The target was the S1 motif domain of exoribonuclease 2, an RNA-degrading enzyme, from Buchnera aphidicola subsp. Cinara cedri. Its binding site spanned strands and neighbouring loops, mixing hydrophobic side chains with lysines and other polar groups.

Target sequence: KKKYQANIIDISKGGIKARLLKTGAYIFIPVTYIHKIRHELNLNSEKGIIYIKNKIYYKVSDIIIVSLLKINNGNKKIIATMI

The binder was a nanobody of 126 residues, whose three binding loops are called CDR1, CDR2 and CDR3.

Starting sequence: QVQLVESGGGLVQAGGSLRLSCAASGRTSSGNFMGWYRQAPGKQRELVAAILGPPYTEYGDFVKGRFTISRGNAKNTVYLQMNSLSVEDTAVYYCAASRGDGDEVDIGSVSTYDYWGQGTQVTVSS

Predicted structure:
């Protein structure tokens, strides 16, 4: 399965918005694809930080590795998952 | 443009441990991957470990939990903690780094890495 790198540009209650490094294409990682145990996950959109088990795990400006799942035909959004 | 200097190699008895360090100098792009590869005489260069920062790491199949890659806070240095060493681990260990400027990546592939160190010899005696 192909792997991609992206820069986190925004963190919201719904998930992570990021951009592929070279092409700049926007991708979205829904909250369910960030971490499989939802109650361990805490998203703080004001700080741009995601905590897992109360530790800082992702933050805005981080480079992350994802797999691309699907292009949403209606709005041309690329959906991705953490790997 | 980027120079990698390995240290920490040497002679160790089987069952022993070594810690390798690699310091990078020069500028790298924001997606910089670093890793360790090794090459024994008569064998092809193979992945030992690679890291793009927590939590993303990959290890070669032969590592089997014995080695741990980690990265310094400034992202300029990587370490390889090698435990439970055996004679089969004898090789030249190379530090490698990627420019990290593409979308698609394969951090376990030799072709991903643009910069290589001179290598440090690890010799495990029985």
């Amino acid at each position: 399965k192909k792997k991609y790198q992206a820069n986190i540009i925004d963190i919201s209650k719904g998930g992570i918005k990021a951009r592929l490094l070279k092409t700049g294409a926007y991708i979205f990682i829904p909250v369910t694809y960030i971490h499989k145990i939802r109650h361990e996950l805490n998203l703080n959109s004001e700080k741009g930080i995601i905590y897992i088990k109360n530790k800082i795990y992702y933050k805005v400006s981080d480079i992350i590795i994802v797999s691309l799942l699907k292009i949403n035909n209606g709005n041309k959004k690329i959906i991705a998952t953490m790997i | 443009q980027v120079q990698l200097v390995e240290s920490g190699g040497g002679l160790v008895q089987a069952g022993g441990s070594l810690r390798l360090s690699c310091a990078a100098s020069g500028r790298t792009s924001s997606g910089n991957f670093m890793g360790w590869y090794r090459q024994a005489p008569g064998k092809q260069r193979e992945l030992v470990a690679a890291i793009l920062g927590p939590p993303y790491t990959e290890y070669g199949d032969f590592v089997k939990g014995r080695f741990t890659i980690s990265r310094g806070n400034a992202k300029n240095t990587v370490y390889l903690q090698m435990n439970s060493l055996s004679v089969e681990d004898t090789a030249v260990y190379y530090c490698a780094a990627s420019r990290g400027d593409g979308d698609e990546v394969d951090i376990g592939s030799v072709s991903t890495y643009d910069y290589w160190g001179q290598g440090t010899q690890v010799t495990v005696s029985s």

Every structure and outcome described here was computed, and none was measured in an experiment. Residues were numbered sequentially along each chain, not by an antibody convention. Each trial made one mutation in the parent sequence, meaning the best design up to that point, and was compared with it.

Trial 1 changed tyrosine 56 to valine in the binder's CDR2, and the modelled interface deteriorated. The tyrosine had rested against target Lys3, Ile65 and Ile83, whereas the valine variant could not be placed reliably on the target. Valine is hydrophobic but short, and it probably could not cover the same surface.

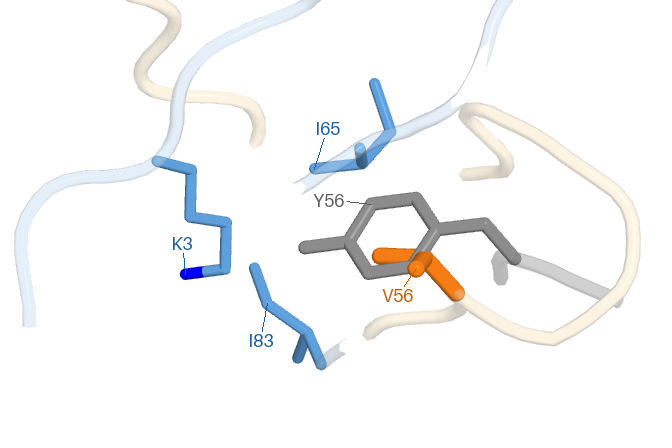
Tyrosine 56 to valine, with the old side chain in gray, the new one in orange, and target Lys3, Ile65 and Ile83 in blue. These views use one predicted model apiece and draw its polar contacts as dashes; some don't hold up in repeat predictions, and the text doesn't count them.

In trial 2, mutating aspartate 103 to glycine in CDR3 was predicted to weaken binding. The aspartate had paired its backbone with that of target Gln5 and lain against Leu20, Lys22 and Thr23. It had also hydrogen-bonded to the target backbone at Leu21, Lys22 and Thr23, and to the Thr23 side chain. With glycine, no dependable binding arrangement emerged, plausibly because no side chain remained to hold that target loop.

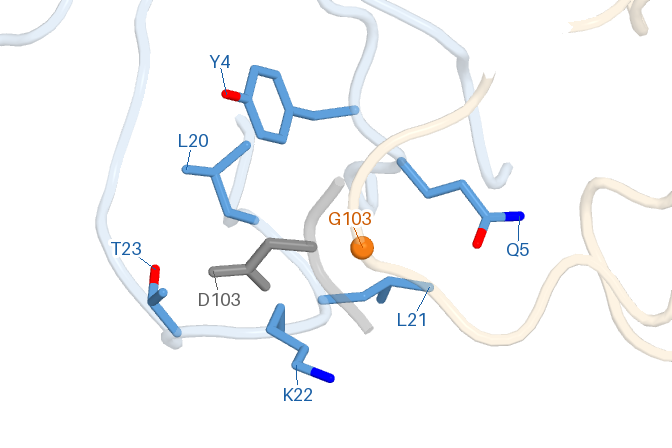
Aspartate 103 to glycine, beside target Gln5 and Leu20 through Thr23.

Trial 3 took aspartate 103 to serine, and the modelled interface deteriorated sharply. The binder's position became uncertain. Serine can form hydrogen bonds, but its short, neutral side chain seemed a poor substitute for a carboxylate, which can accept them from several backbone NH groups at once.

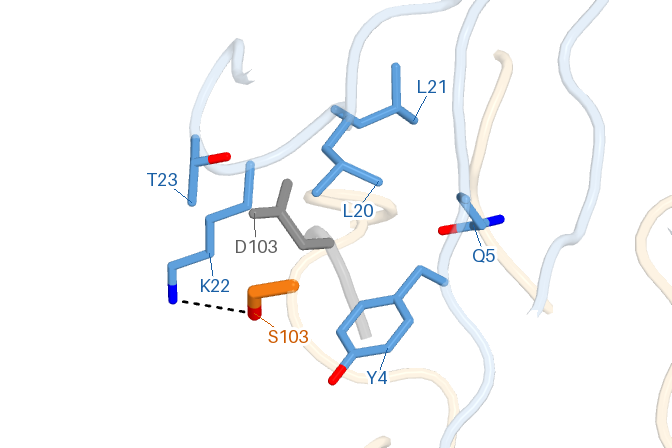
Aspartate 103 to serine, with target Leu21, Lys22 and Thr23.

Trial 4 changed glycine 102 to asparagine in CDR3, and the modelled interface improved. Both residues made a backbone hydrogen bond to target Gln5, so the contacts did not explain the gain. One possibility was that replacing a flexible glycine steadied the loop. Asn102 was carried forward in the parent sequence.

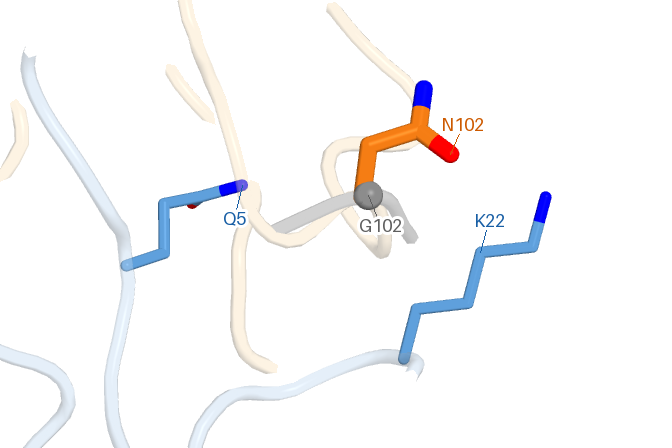
Glycine 102 to asparagine, near target Gln5 and Lys22.

The mutation in trial 5, aspartate 103 to tyrosine, was predicted to weaken binding greatly. The aspartate's hydrogen bonds to the target loop from Leu21 to Thr23 gave way to a complex too uncertain to interpret. A bulky, uncharged ring was probably ill suited to a niche that had held a compact acid.

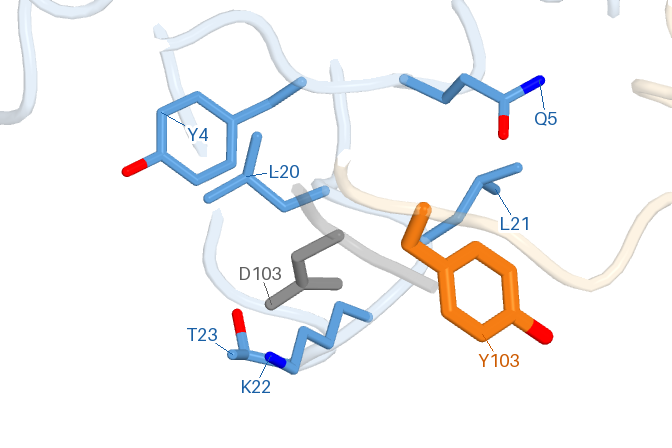
Aspartate 103 to tyrosine, alongside target Gln5 and Leu20 through Thr23.

Trial 6 converted leucine 52 to tyrosine in CDR2, with a large deterioration of the modelled interface. Leucine had made a hydrophobic contact with target Ile65, and the variant had no well-defined placement. The longer, more rigid tyrosine may have crowded this spot or buried its hydroxyl without a partner.

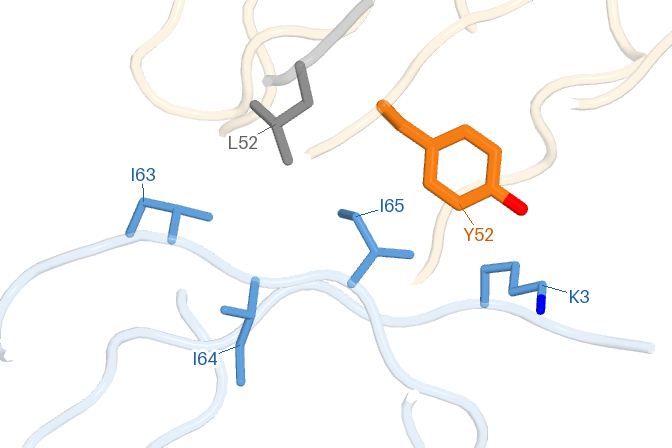
Leucine 52 to tyrosine, with target Lys3, Ile63, Ile64 and Ile65.

In trial 7, changing isoleucine 107 to phenylalanine in CDR3 was predicted to strengthen binding. Isoleucine had made no lasting contact with the target, but phenylalanine lay against target Lys3 and Ile65. The ring apparently reached a surface that the smaller residue had missed. Lysine can contribute to such a surface because its charge sits at the end of a hydrocarbon chain.

Other contacts were gained relative to the parent sequence. Binder Glu58 formed a salt bridge with target Lys3, as it had in the starting design, binder Asp101 paired backbones with target Lys22, and binder Asp103 met target Tyr4. These may have shared in the improvement. Phe107 joined Asn102 in the parent sequence.

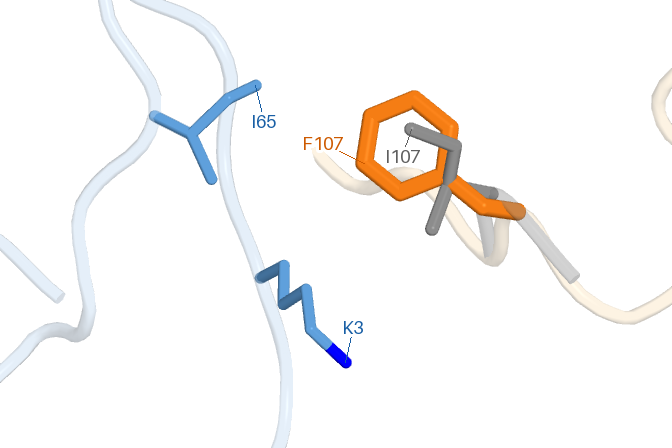
Isoleucine 107 to phenylalanine, beside target Lys3 and Ile65.

Trial 8 mutated glutamate 104 to threonine in CDR3, and the modelled interface deteriorated. Either residue sat against target Lys2 and Tyr4, leaving no obvious cause among the contacts. The loss of a negative charge near the target's lysines was one possible reason.

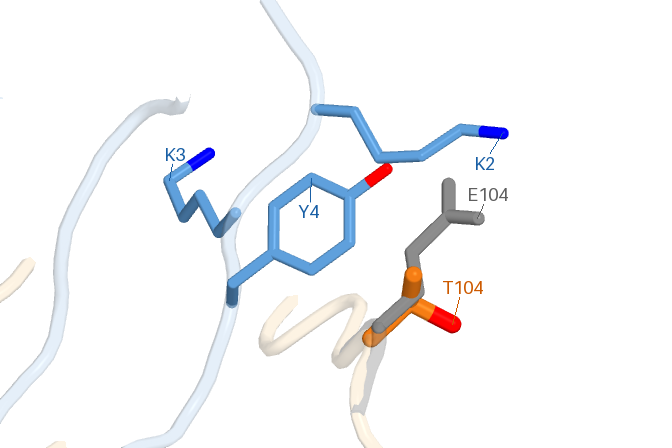
Glutamate 104 to threonine, with target Lys2, Lys3 and Tyr4.

Trial 9 repeated aspartate 103 to tyrosine, now with Phe107 in the binder, and again binding was predicted to weaken greatly. The aspartate had touched target Tyr4 as well as engaging Gln5 and Leu20 through Thr23, while the tyrosine variant found no convincing fit. The added packing at binder position 107 evidently could not compensate.

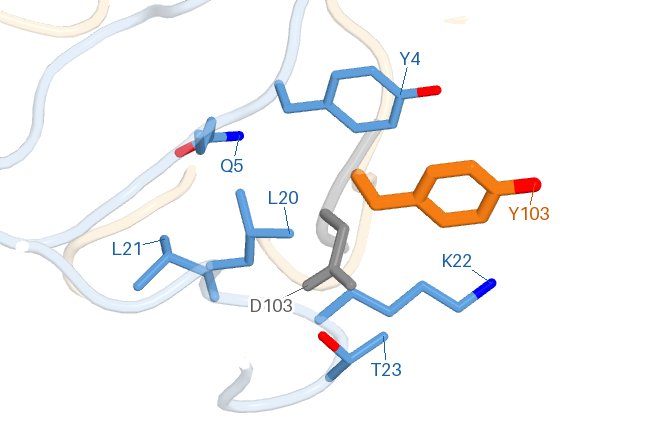
Aspartate 103 to tyrosine, near target Tyr4, Gln5 and Leu20 through Thr23.

With trial 10, glycine 31 to isoleucine in CDR1, the modelled interface improved. Glycine had only grazed target Ile63, and isoleucine had no persistent target contact, so direct packing did not account for the result. Nearby, binder Asn32 gained a hydrogen bond to target Gln5, while binder Phe33 lost its contact with that residue. This suggested an indirect effect through a shift in CDR1. Ile31 was added to the parent sequence.

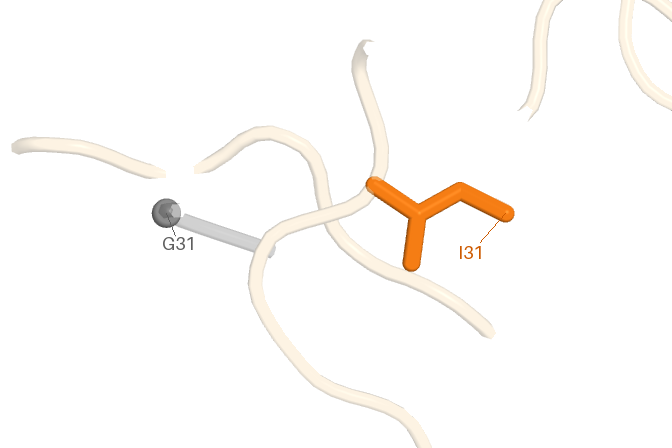
Glycine 31 to isoleucine, with the old binder superimposed on the new pose and no target residue near enough to draw.

Trial 11 changed asparagine 102 to aspartate and left the modelled interface essentially unchanged. The hydrogen bond to target Gln5 persisted, as was reasonable for a bond made by the binder's backbone. The position seemed indifferent to the choice of amide or acid, and the parent sequence kept Asn102.

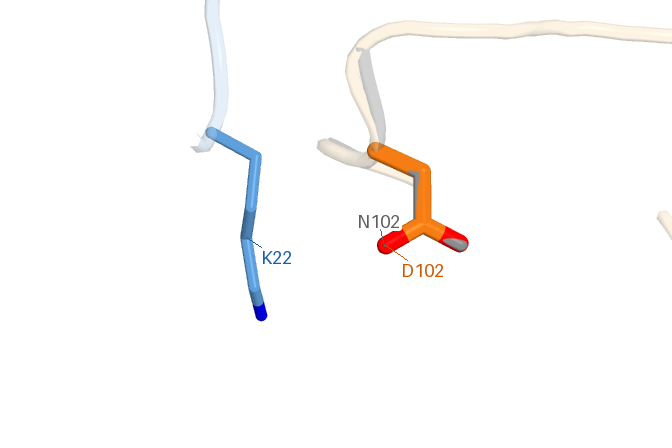
Asparagine 102 to aspartate, beside target Lys22.

In trial 12, tyrosine 56 to leucine was predicted to weaken binding substantially. In this parent sequence the tyrosine lay against target Ile65 and Ile83, and with leucine the binder's placement was unreliable. As with valine, hydrophobic character alone appeared insufficient.

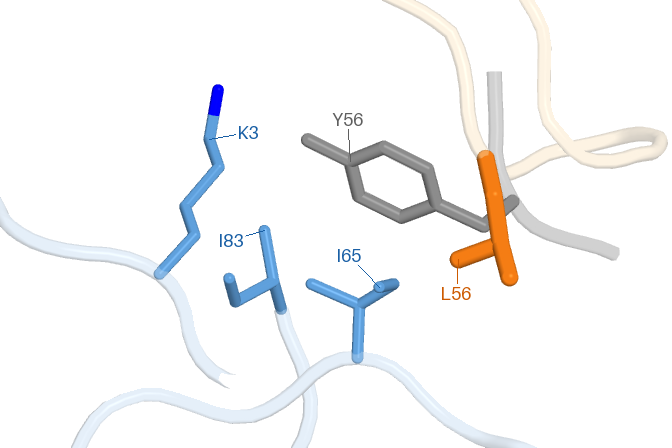
Tyrosine 56 to leucine, with target Lys3, Ile65 and Ile83.

Trial 13 took proline 55 to serine in CDR2, and predicted binding stayed about level. Serine rested against target Tyr57 just as proline had, which suggested that the contact did not depend on proline's ring. The parent sequence retained Pro55.

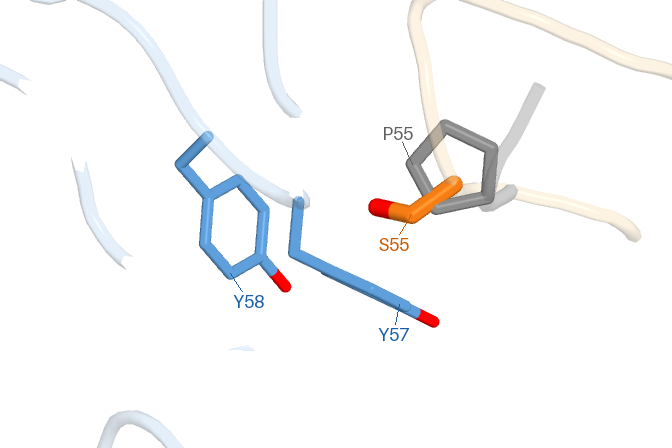
Proline 55 to serine, near target Tyr57 and Tyr58.

When trial 14 changed tyrosine 56 to glycine, the modelled interface deteriorated severely. Packing against target Ile65 and Ile83 was replaced by glancing contact with Ile63, Ile64 and Ile65. Binder Asp101 also lost its backbone hydrogen bond with target Lys22, so removing a CDR2 side chain seemed to disturb CDR3 as well.

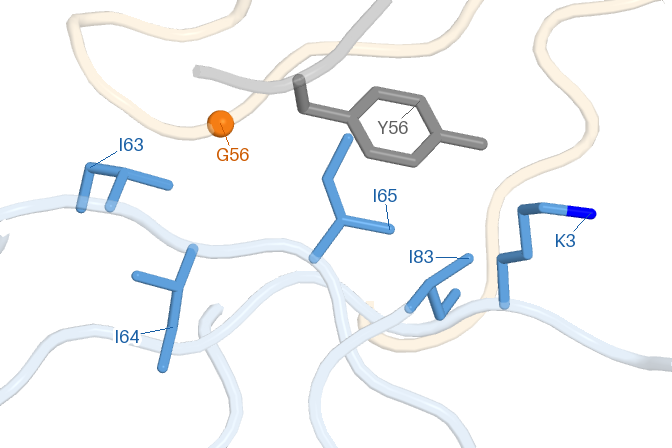
Tyrosine 56 to glycine, with target Lys3, Ile63 through Ile65, and Ile83.

Trial 15, aspartate 103 to asparagine, was predicted to weaken binding by a wide margin. Where aspartate had been hydrogen-bonded to the target loop from Leu21 to Thr23, asparagine yielded no trustworthy model of the complex. The two are nearly the same size, but asparagine lacks the charge and replaces an acceptor oxygen with a donor NH2. Together with the glycine, serine and tyrosine variants, this pointed to a need for the carboxylate itself.

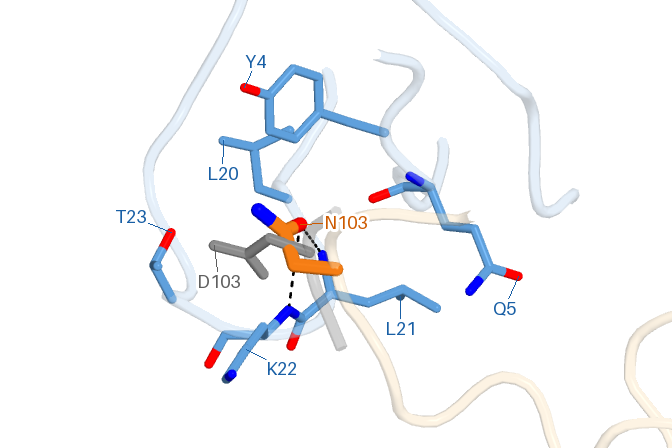
Aspartate 103 to asparagine, beside target Gln5, Leu21, Lys22 and Thr23.

Trial 16 mutated tyrosine 56 to phenylalanine, and the modelled interface deteriorated greatly. The ring still touched target Ile65, but it left Ile83 and met Tyr58, Ile64 and Met82 instead. Binder Phe107 also lost its contact with target Lys3. Since only a hydroxyl had been removed, that group may have helped to position the ring, although no hydrogen bond was identified for it.

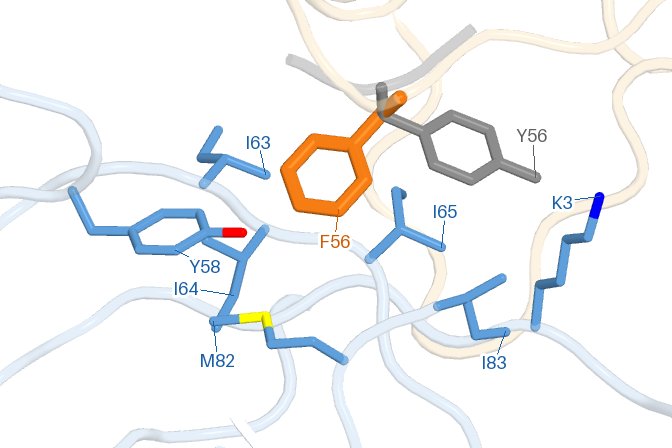
Tyrosine 56 to phenylalanine, among target Lys3, Tyr58, Ile64, Ile65, Met82 and Ile83.

The best design overall was the one from trial 10, which combined glycine 102 to asparagine, isoleucine 107 to phenylalanine and glycine 31 to isoleucine. Its interface was modelled with confidence and was far better than that of the starting design.

Final sequence: QVQLVESGGGLVQAGGSLRLSCAASGRTSSINFMGWYRQAPGKQRELVAAILGPPYTEYGDFVKGRFTISRGNAKNTVYLQMNSLSVEDTAVYYCAASRGDNDEVDFGSVSTYDYWGQGTQVTVSS

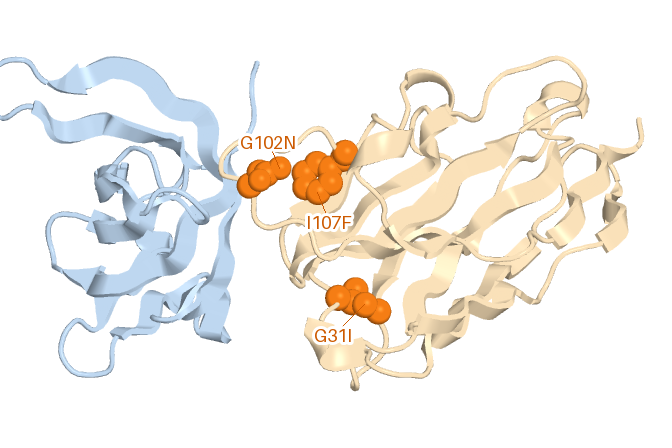
The whole final complex, with the target in pale blue, the binder in pale orange and the side chains that differ from the start as orange spheres.

Taken together, the predictions favored a binder with a polar anchor in CDR3 and an aromatic one in CDR2. At binder position 103 they favored aspartate, bonded to the target loop from Leu21 to Thr23, within a CDR3 stretch whose backbone engaged target Lys3 and Gln5. At position 56 they favored tyrosine against target Ile65 and Ile83. Around target Ile65, the preferred binder residues were leucine over tyrosine at 52 and phenylalanine over isoleucine at 107.

Elsewhere in the binder, the predictions favored glutamate over threonine at 104, isoleucine over glycine at 31, and asparagine or aspartate over glycine at 102, while position 55 accepted proline or serine. They argued against a bulky ring at 52 and against every replacement tried for Asp103 or Tyr56, including those as chemically close as asparagine and phenylalanine.